# Shaping a nanobody against MnmG

The target is the tRNA-5-carboxymethylaminomethyl-2-thiouridine(34) synthesis protein MnmG from Gammaproteobacteria.

Target sequence: MQAKYHGYIERQQEEIERQQRNEHKHLPADLNYQQVRGLSAEVCEKLAATRPETIGQAARIPGMTPAAVSLLLVYLKKAGQARQSA

Starting nanobody, numbered sequentially like the target: QVQLVETGGGLVQPGGSLRLSCAASGFNFSSADAGWARQVPGKGLEWVSYILFDGFTFYQDSVKGRFTISRDNAKSTVYLQMNSLKPEDTAVYYCATWIVDEKDGVPYESWGQGTQVTVSS

Predicted starting complex, target first:
Amino acid sequence: MQAKYHGYIERQQEEIERQQRNEHKHLPADLNYQQVRGLSAEVCEKLAATRPETIGQAARIPGMTPAAVSLLLVYLKKAGQARQSA
Amino acid sequence: QVQLVETGGGLVQPGGSLRLSCAASGFNFSSADAGWARQVPGKGLEWVSYILFDGFTFYQDSVKGRFTISRDNAKSTVYLQMNSLKPEDTAVYYCATWIVDEKDGVPYESWGQGTQVTVSS
Repeated sequence: MQAKYHGYIERQQEEIERQQRNEHKHLPADLNYQQVRGLSAEVCEKLAATRPETIGQAARIPGMTPAAVSLLLVYLKKAGQARQSA
Repeated sequence: QVQLVETGGGLVQPGGSLRLSCAASGFNFSSADAGWARQVPGKGLEWVSYILFDGFTFYQDSVKGRFTISRDNAKSTVYLQMNSLKPEDTAVYYCATWIVDEKDGVPYESWGQGTQVTVSS
């Protein structure tokens, strides 16, 4: 039991650290959401109105879907190869 | 033929644990996103947790710290470890997988049949 409980705590800590890195994944302030292909017009409107600073903020917008978050990450990976987050 | 098979549901006492598994076949699982949604009695379908192709994870606030999503691409399986279960976690839990494509949006999406989780004394 204690070894299982200890391993669980360590796994929790790794997940928290991973989530913190995702929370800091930056969305450029000048991002044109219409350039993120595959996003619906509704999702683009929500993103443009909210202007989230990070992917974590975007994921919490009411009506945001996991597929839309995934499309943003695909776009950022392409843009990140040409531009690094500070 | 794409198939998603959920296992691991059941009846458990408050404070207990369950581990849900979803075995996927018929597509390239390692390129897909995966997640768990639940149908709580009297409520609509809600996303519980998801793990995207690049490792991004999401947890709804009510399960954060209690649930852990993980994936094993070699076994084409996504898991939801559910600890410290509460009666309000009682629901049918559905596995879902999808592939996104910036040209076509979501060209693939599949859902499992659901597995019942009941948390009661």

Every structure and binding effect here comes from computation, not experiment.

## The CDR2 strands and the CDR3 loop

Does changing the binder's Y to F at position 50 and G to E at 105 strengthen binding over the reference, our best design so far?

Prediction: No, binding gets far weaker. In the reference, Y50 rests on target P66 and G105 grazes target L71. Losing a hydroxyl or charging a flexible loop could each matter, but the candidate has no reliable pose to inspect.

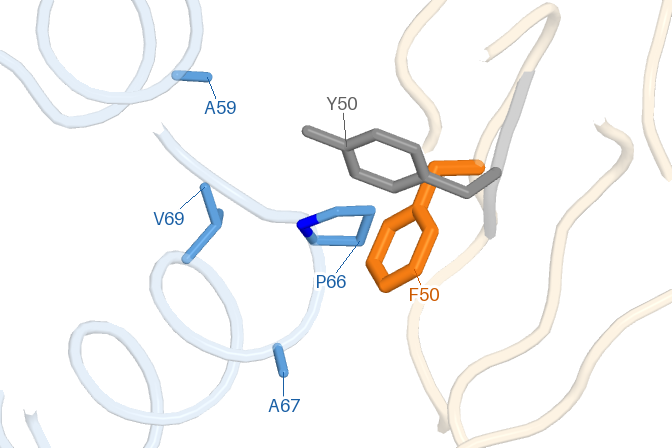
Y to F at 50, overlaid on the reference pose near target P66 and V69, with the old side chain gray, the new orange and target residues blue. Only one of the repeated predictions is pictured each time, with dashes for its possible hydrogen bonds; the discussion ignores those that don't recur across predictions.

True or false: L to F at position 52, F to Y at 58 and E to I at 102 would boost affinity.

Prediction: False; affinity drops sharply, and no dependable complex emerges. L52 lies against target V69 and S70, F58 skims target A59, and E102 forms a salt bridge with target K78. Isoleucine cannot keep that bridge, though any of the three mutations may be responsible.

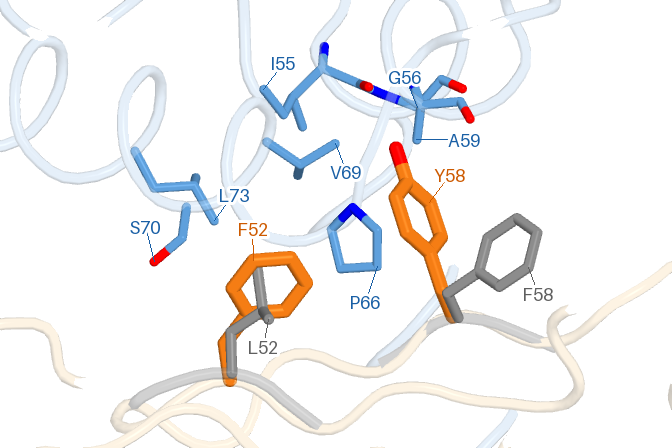
L to F at 52 and F to Y at 58, overlaid on the reference pose near target A59, P66 and V69.

Is Y to Q at position 50 with Y to S at 59 better, worse or a tie?

Prediction: Far worse, with no trustworthy pose. Y59 only brushes target Q19, whereas Y50 covers target P66. Aromatic rings stack well on proline, so losing that ring is a plausible but unproven cause.

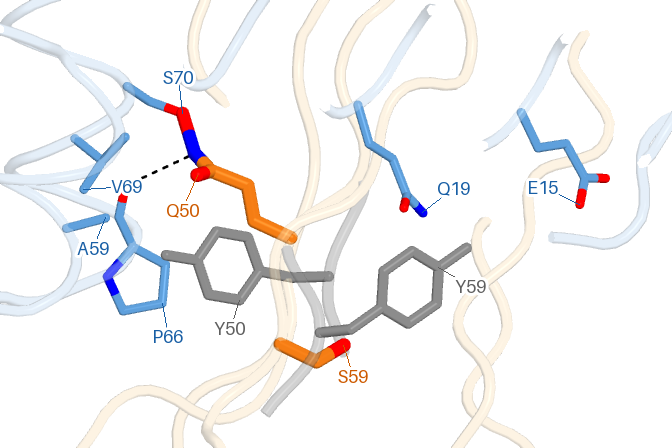
Y to Q at 50 and Y to S at 59, with target Q19 and P66.

Should G to Q at position 55, F to V at 56 and D to F at 101 be considered a downgrade?

Prediction: Yes, a large one, leaving the pose uncertain. G55 and D101 contribute little contact, while F56 spans target N22, V69 and L73. Valine may be too short for that job.

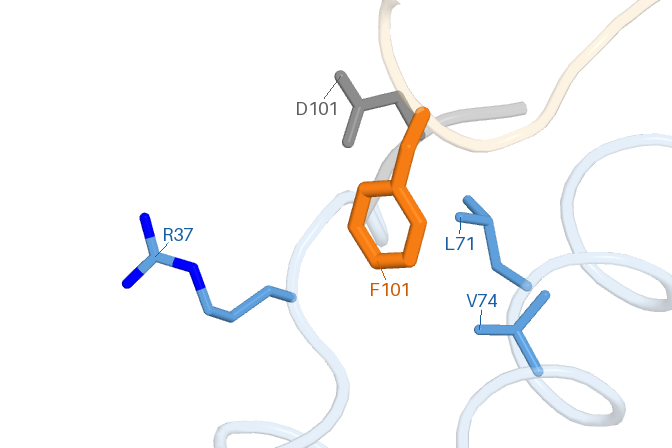
D to F at 101, overlaid on the reference pose near target R37, L71 and V74.

Does D to T at position 104 tend to improve or spoil binding?

Prediction: It spoils it badly, and the binder finds no convincing placement. D104 has no lasting hold on the target, so contacts do not explain this. Perhaps the aspartate helps shape CDR3.

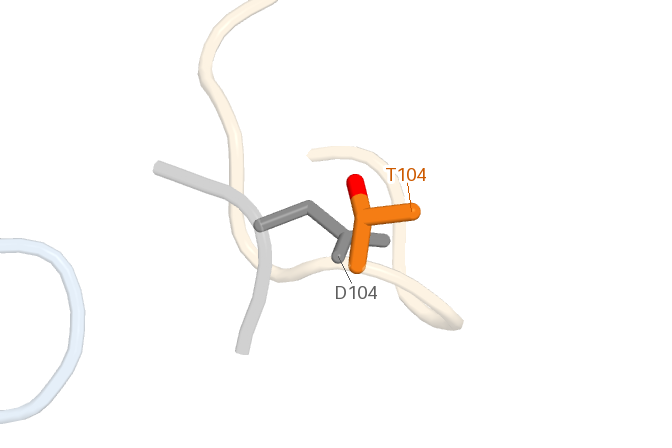
D to T at 104, overlaid on the reference pose, with no target residue near enough to draw.

## Around target S70 and N22

Which binds more tightly, the reference or a candidate with D to S at position 33, D to N at 54 and T to I at 57?

Prediction: The candidate, which becomes the reference. Position 33 gives up its hydrogen bond to target S70, but the binder's W98 gains one and F53 settles against the same serine. I57 packs on target Q19, where threonine only grazed target N22, and position 54 still skims target L73. Less charge and more nonpolar surface may help, though no mutation is isolated.

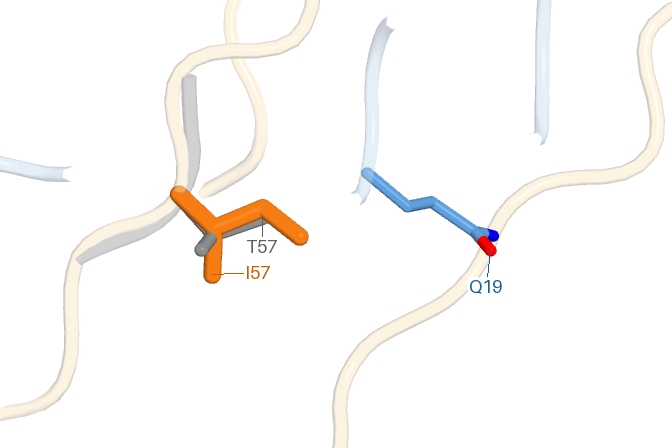
T to I at 57 beside target Q19, with the old binder overlaid on the new pose.

Does the trio of L to M at position 52, F to Y at 53 and D to L at 101 strengthen binding?

Prediction: No, binding stays about the same. Flexible M52 extends from target V69 to P66, S70 and L73, but Y53 loses the phenylalanine's snug fit on target S70 and V74. L101 finds no steady partner. Gains and losses may cancel.

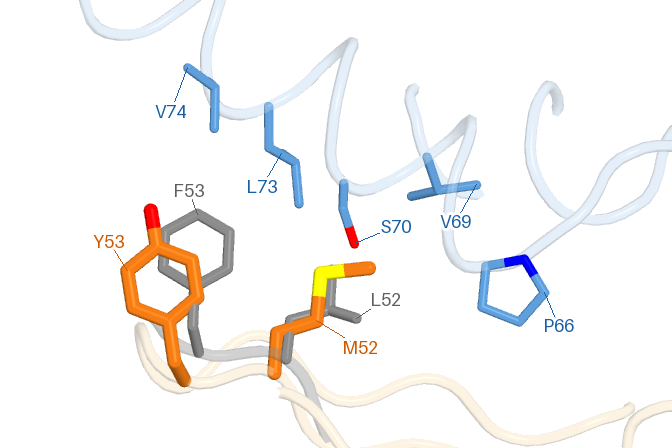
L to M at 52 and F to Y at 53 near target V69, S70 and V74, with the old binder overlaid on the new pose.

True or false: N to D at position 54 with F to S at 58 would raise affinity.

Prediction: False; affinity goes down. D54 gains a backbone hydrogen bond with target N22, but little S58 abandons the ring's packing on target A59 and R60. The binder shifts, losing salt bridges from its D61 to target R60 and its K64 to target E23.

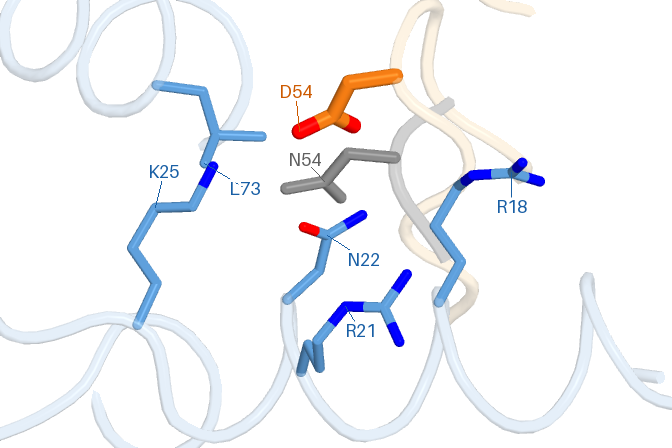
N to D at 54, with target N22, K25 and L73.

Is N to D at position 54 alone better, worse or a tie?

Prediction: A tie. Both similarly sized residues just brush target L73. This points to S58 as the likely cause of the previous loss.

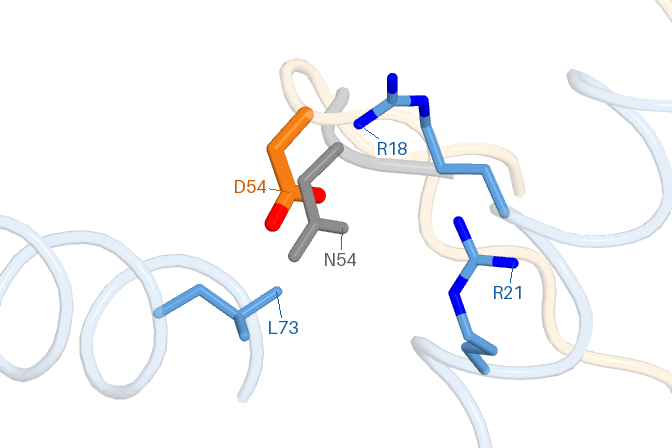
N to D at 54, with target R18, R21 and L73.

## Along the target helix from P66 to K78

Are Y to W at position 50, L to S at 52 and V to I at 100 together a downgrade?

Prediction: Yes. W50 adds target V69 to its contact with P66, and I100 adds target V74 to S70 and L71. However, S52 lets go of target V69, the pose moves, and the binder's F53 leaves target S70. Extra bulk elsewhere may not replace a hydrophobic residue at 52.

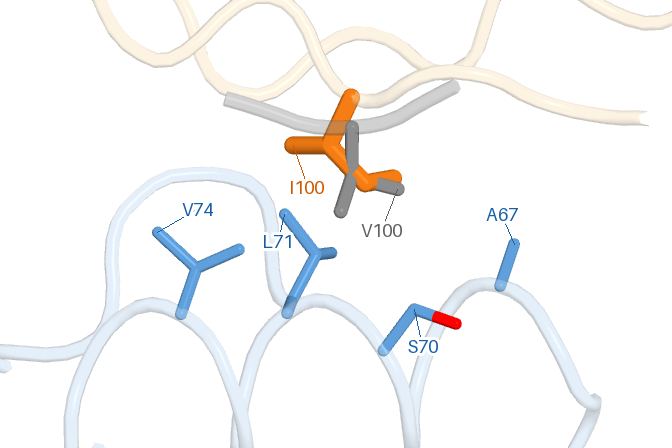
V to I at 100, with target S70, L71 and V74.

Do W to Q at position 98 and P to V at 107 tend to improve or spoil binding?

Prediction: They improve it, and both carry forward. Q98 keeps the packing on target P66 and A67 without tryptophan's hydrogen bond to target S70. V107 meets target A67 and L71, which proline did not steadily reach. The binder repositions and loses the salt bridges from its K64 and E102, suggesting that nonpolar fit outweighs those charge pairs.

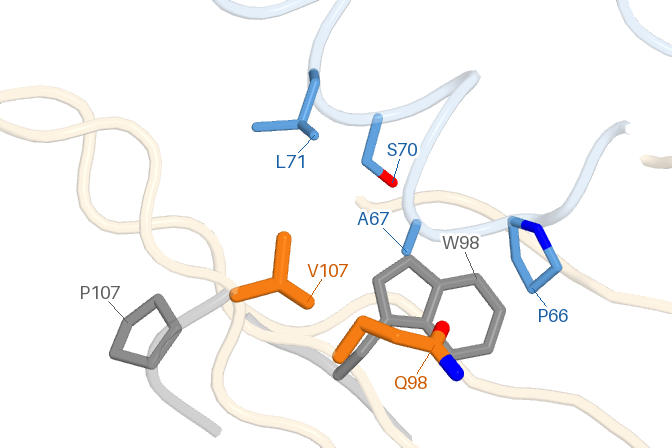
W to Q at 98 and P to V at 107, with target P66, A67 and L71.

## The CDR2 turn and its neighbors

Which binds more tightly, the reference or N to D at position 54 with F to S at 58 and K to D at 103?

Prediction: The reference does. D54 gains a salt bridge with target K25, and previously idle position 103 gains a backbone hydrogen bond with target R37. Yet S58 again surrenders the packing on target A59 and R60, a loss that polar contacts apparently cannot offset.

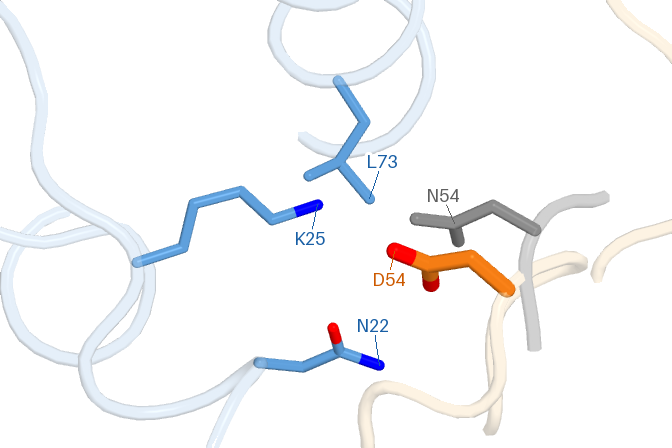
N to D at 54, with target N22, K25 and L73.

Does L to Y at position 52 with G to Q at 55 strengthen binding?

Prediction: No, it stays about level. Y52 keeps leucine's contacts with target P66, V69 and L73 and adds S70, while Q55 loses glycine's backbone hydrogen bond to target N22. Position 52 seems able to take a ring in this setting.

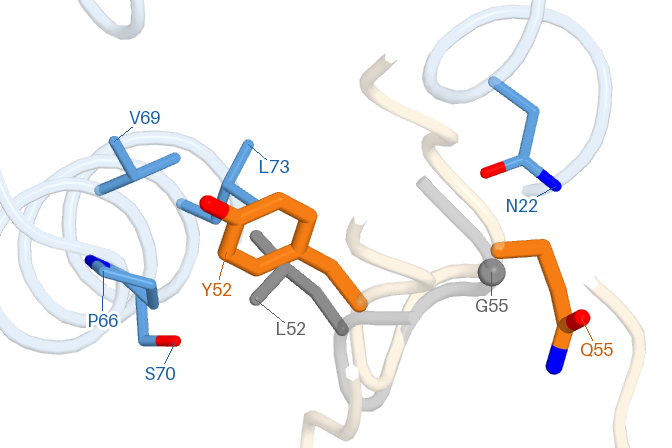
L to Y at 52 and G to Q at 55, with target N22, V69 and S70.

True or false: F to L at position 58 would boost affinity.

Prediction: True, affinity goes up, and this is the new reference. Leucine trades the ring's contacts on target A59 and R60 for target P66 and V69, a nonpolar patch that probably suits its branched shape. The binder's W47 gains a hydrogen bond to the backbone of target M64, its F56 moves onto target Q19 and V69, and its K64 no longer sits near the like charge of target R60.

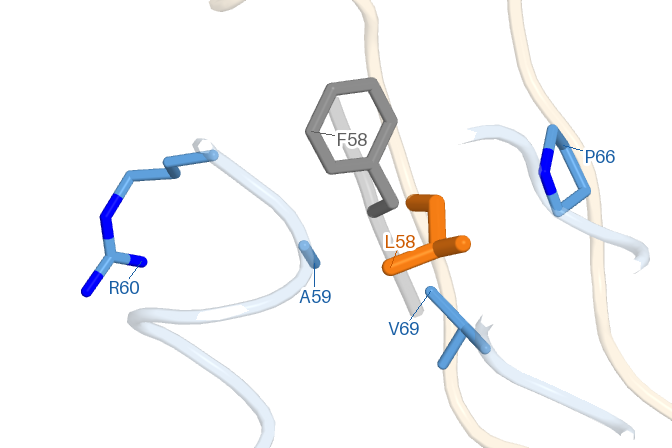
F to L at 58, with target A59, R60, P66 and V69.

Is I to L at position 57 better, worse or a tie?

Prediction: A tie, so isoleucine stays. Leucine adds some packing on target Q19, but both make the same backbone hydrogen bond to it, which needs no particular side chain.

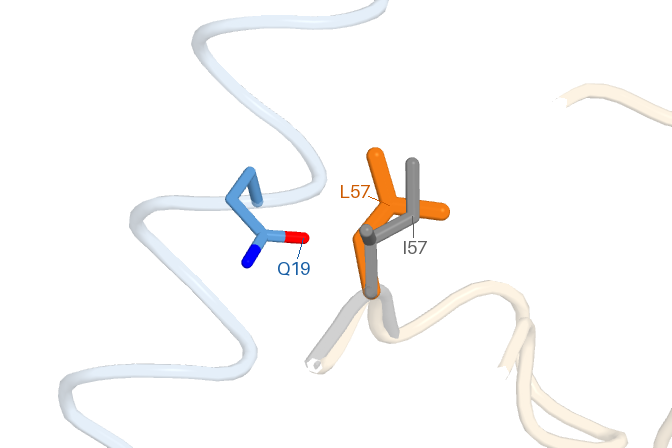
I to L at 57, with target Q19.

Is N to K at position 54 with G to A at 105 a downgrade?

Prediction: Yes, a severe one. K54 exchanges a hydrogen bond with target N22 for a place beside target K77, where positive charges probably repel. A105 presses on target R37, which glycine only skimmed, and the binder's W47 loses its bond to target M64. Either mutation could contribute.

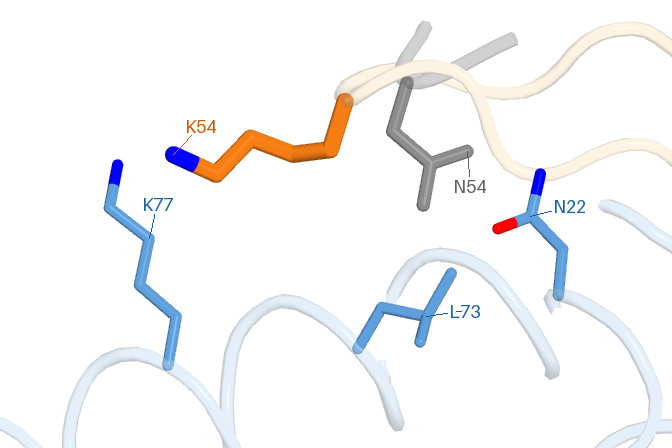
N to K at 54, with target N22, L73 and K77.

Does F to Q at position 56 tend to improve or spoil binding?

Prediction: It spoils it badly. The ring nestles among target Q19, N22, E23, I55 and V69, whereas glutamine packs only on target K25. The hydrogen bonds from the binder's N54 and I57 vanish too, suggesting that F56 anchors the whole turn.

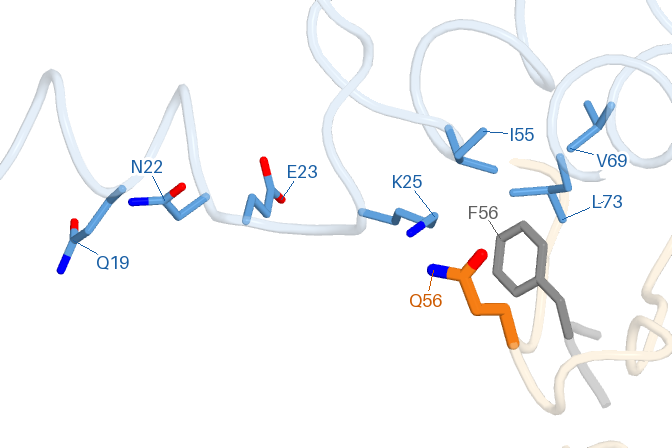
F to Q at 56, with target Q19, N22, K25, I55 and V69.

## CDR2 and CDR3 across the helix

Which binds more tightly, the reference or L to N at position 52 with I to L at 57 and E to Q at 102?

Prediction: The reference, by far; the candidate has no credible pose. L57 was harmless alone, so suspicion falls on putting polar asparagine where L52 covers target P66 and V69, or on altering E102, which contacts target V74 and K78.

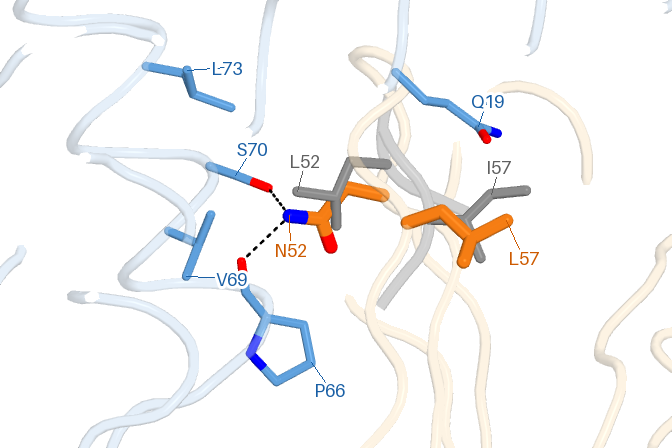
L to N at 52 and I to L at 57, with target Q19, P66 and V69.

Does Q to F at position 98 with G to L at 105 strengthen binding?

Prediction: No, it gets much weaker. F98 adds target P66 to A67, and L105 packs on target R37 and V74 where glycine made only glancing contacts. Meanwhile the binder's F56 leaves target Q19 and V69, and its W47 loses target M64. Added bulk may pull the binder away from these anchors.

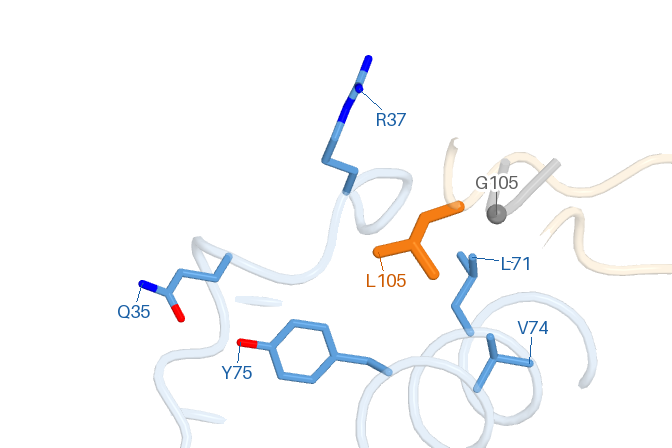
G to L at 105, with target R37, L71 and V74.

## What the target wants

The best design carries S33, N54, I57, L58, Q98 and V107. It has a confidently modelled interface and is predicted to bind far better than the start.

Final sequence: QVQLVETGGGLVQPGGSLRLSCAASGFNFSSASAGWARQVPGKGLEWVSYILFNGFILYQDSVKGRFTISRDNAKSTVYLQMNSLKPEDTAVYYCATQIVDEKDGVVYESWGQGTQVTVSS

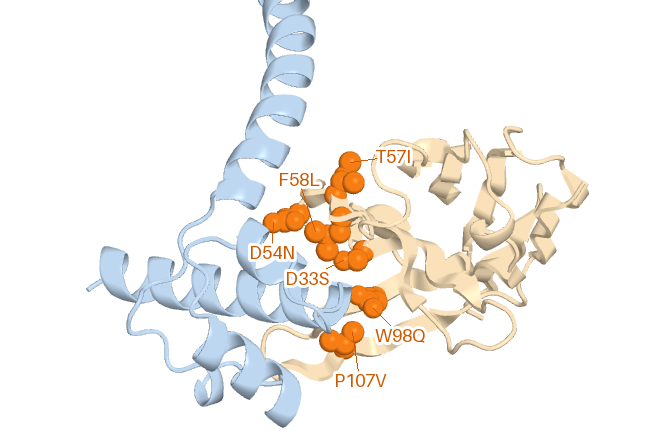
The final complex, with the target pale blue, the binder pale orange and the mutated side chains as orange spheres.

The predictions favor nonpolar cover along the target helix from P66 to V74. The binder's W47, Y50, L52 and L58 gather around target P66, with leucine preferred over phenylalanine at 58. Its F53 and V100 meet target V74, Q98 meets target A67, and V107 covers target A67 and L71. An aromatic ring at 56 appears central, supported by hydrogen bonds from N54 to target N22 and from the backbone of I57 to target Q19.

They disfavor glutamine at 56 and threonine at 104. With less certainty, because these come in combinations, they also disfavor small polar residues at 52 and 58, lysine at 54, and replacing Y50, E102 or G105. Extra contacts or salt bridges alone promise little, and the modelled gains come with a better fit of the whole face.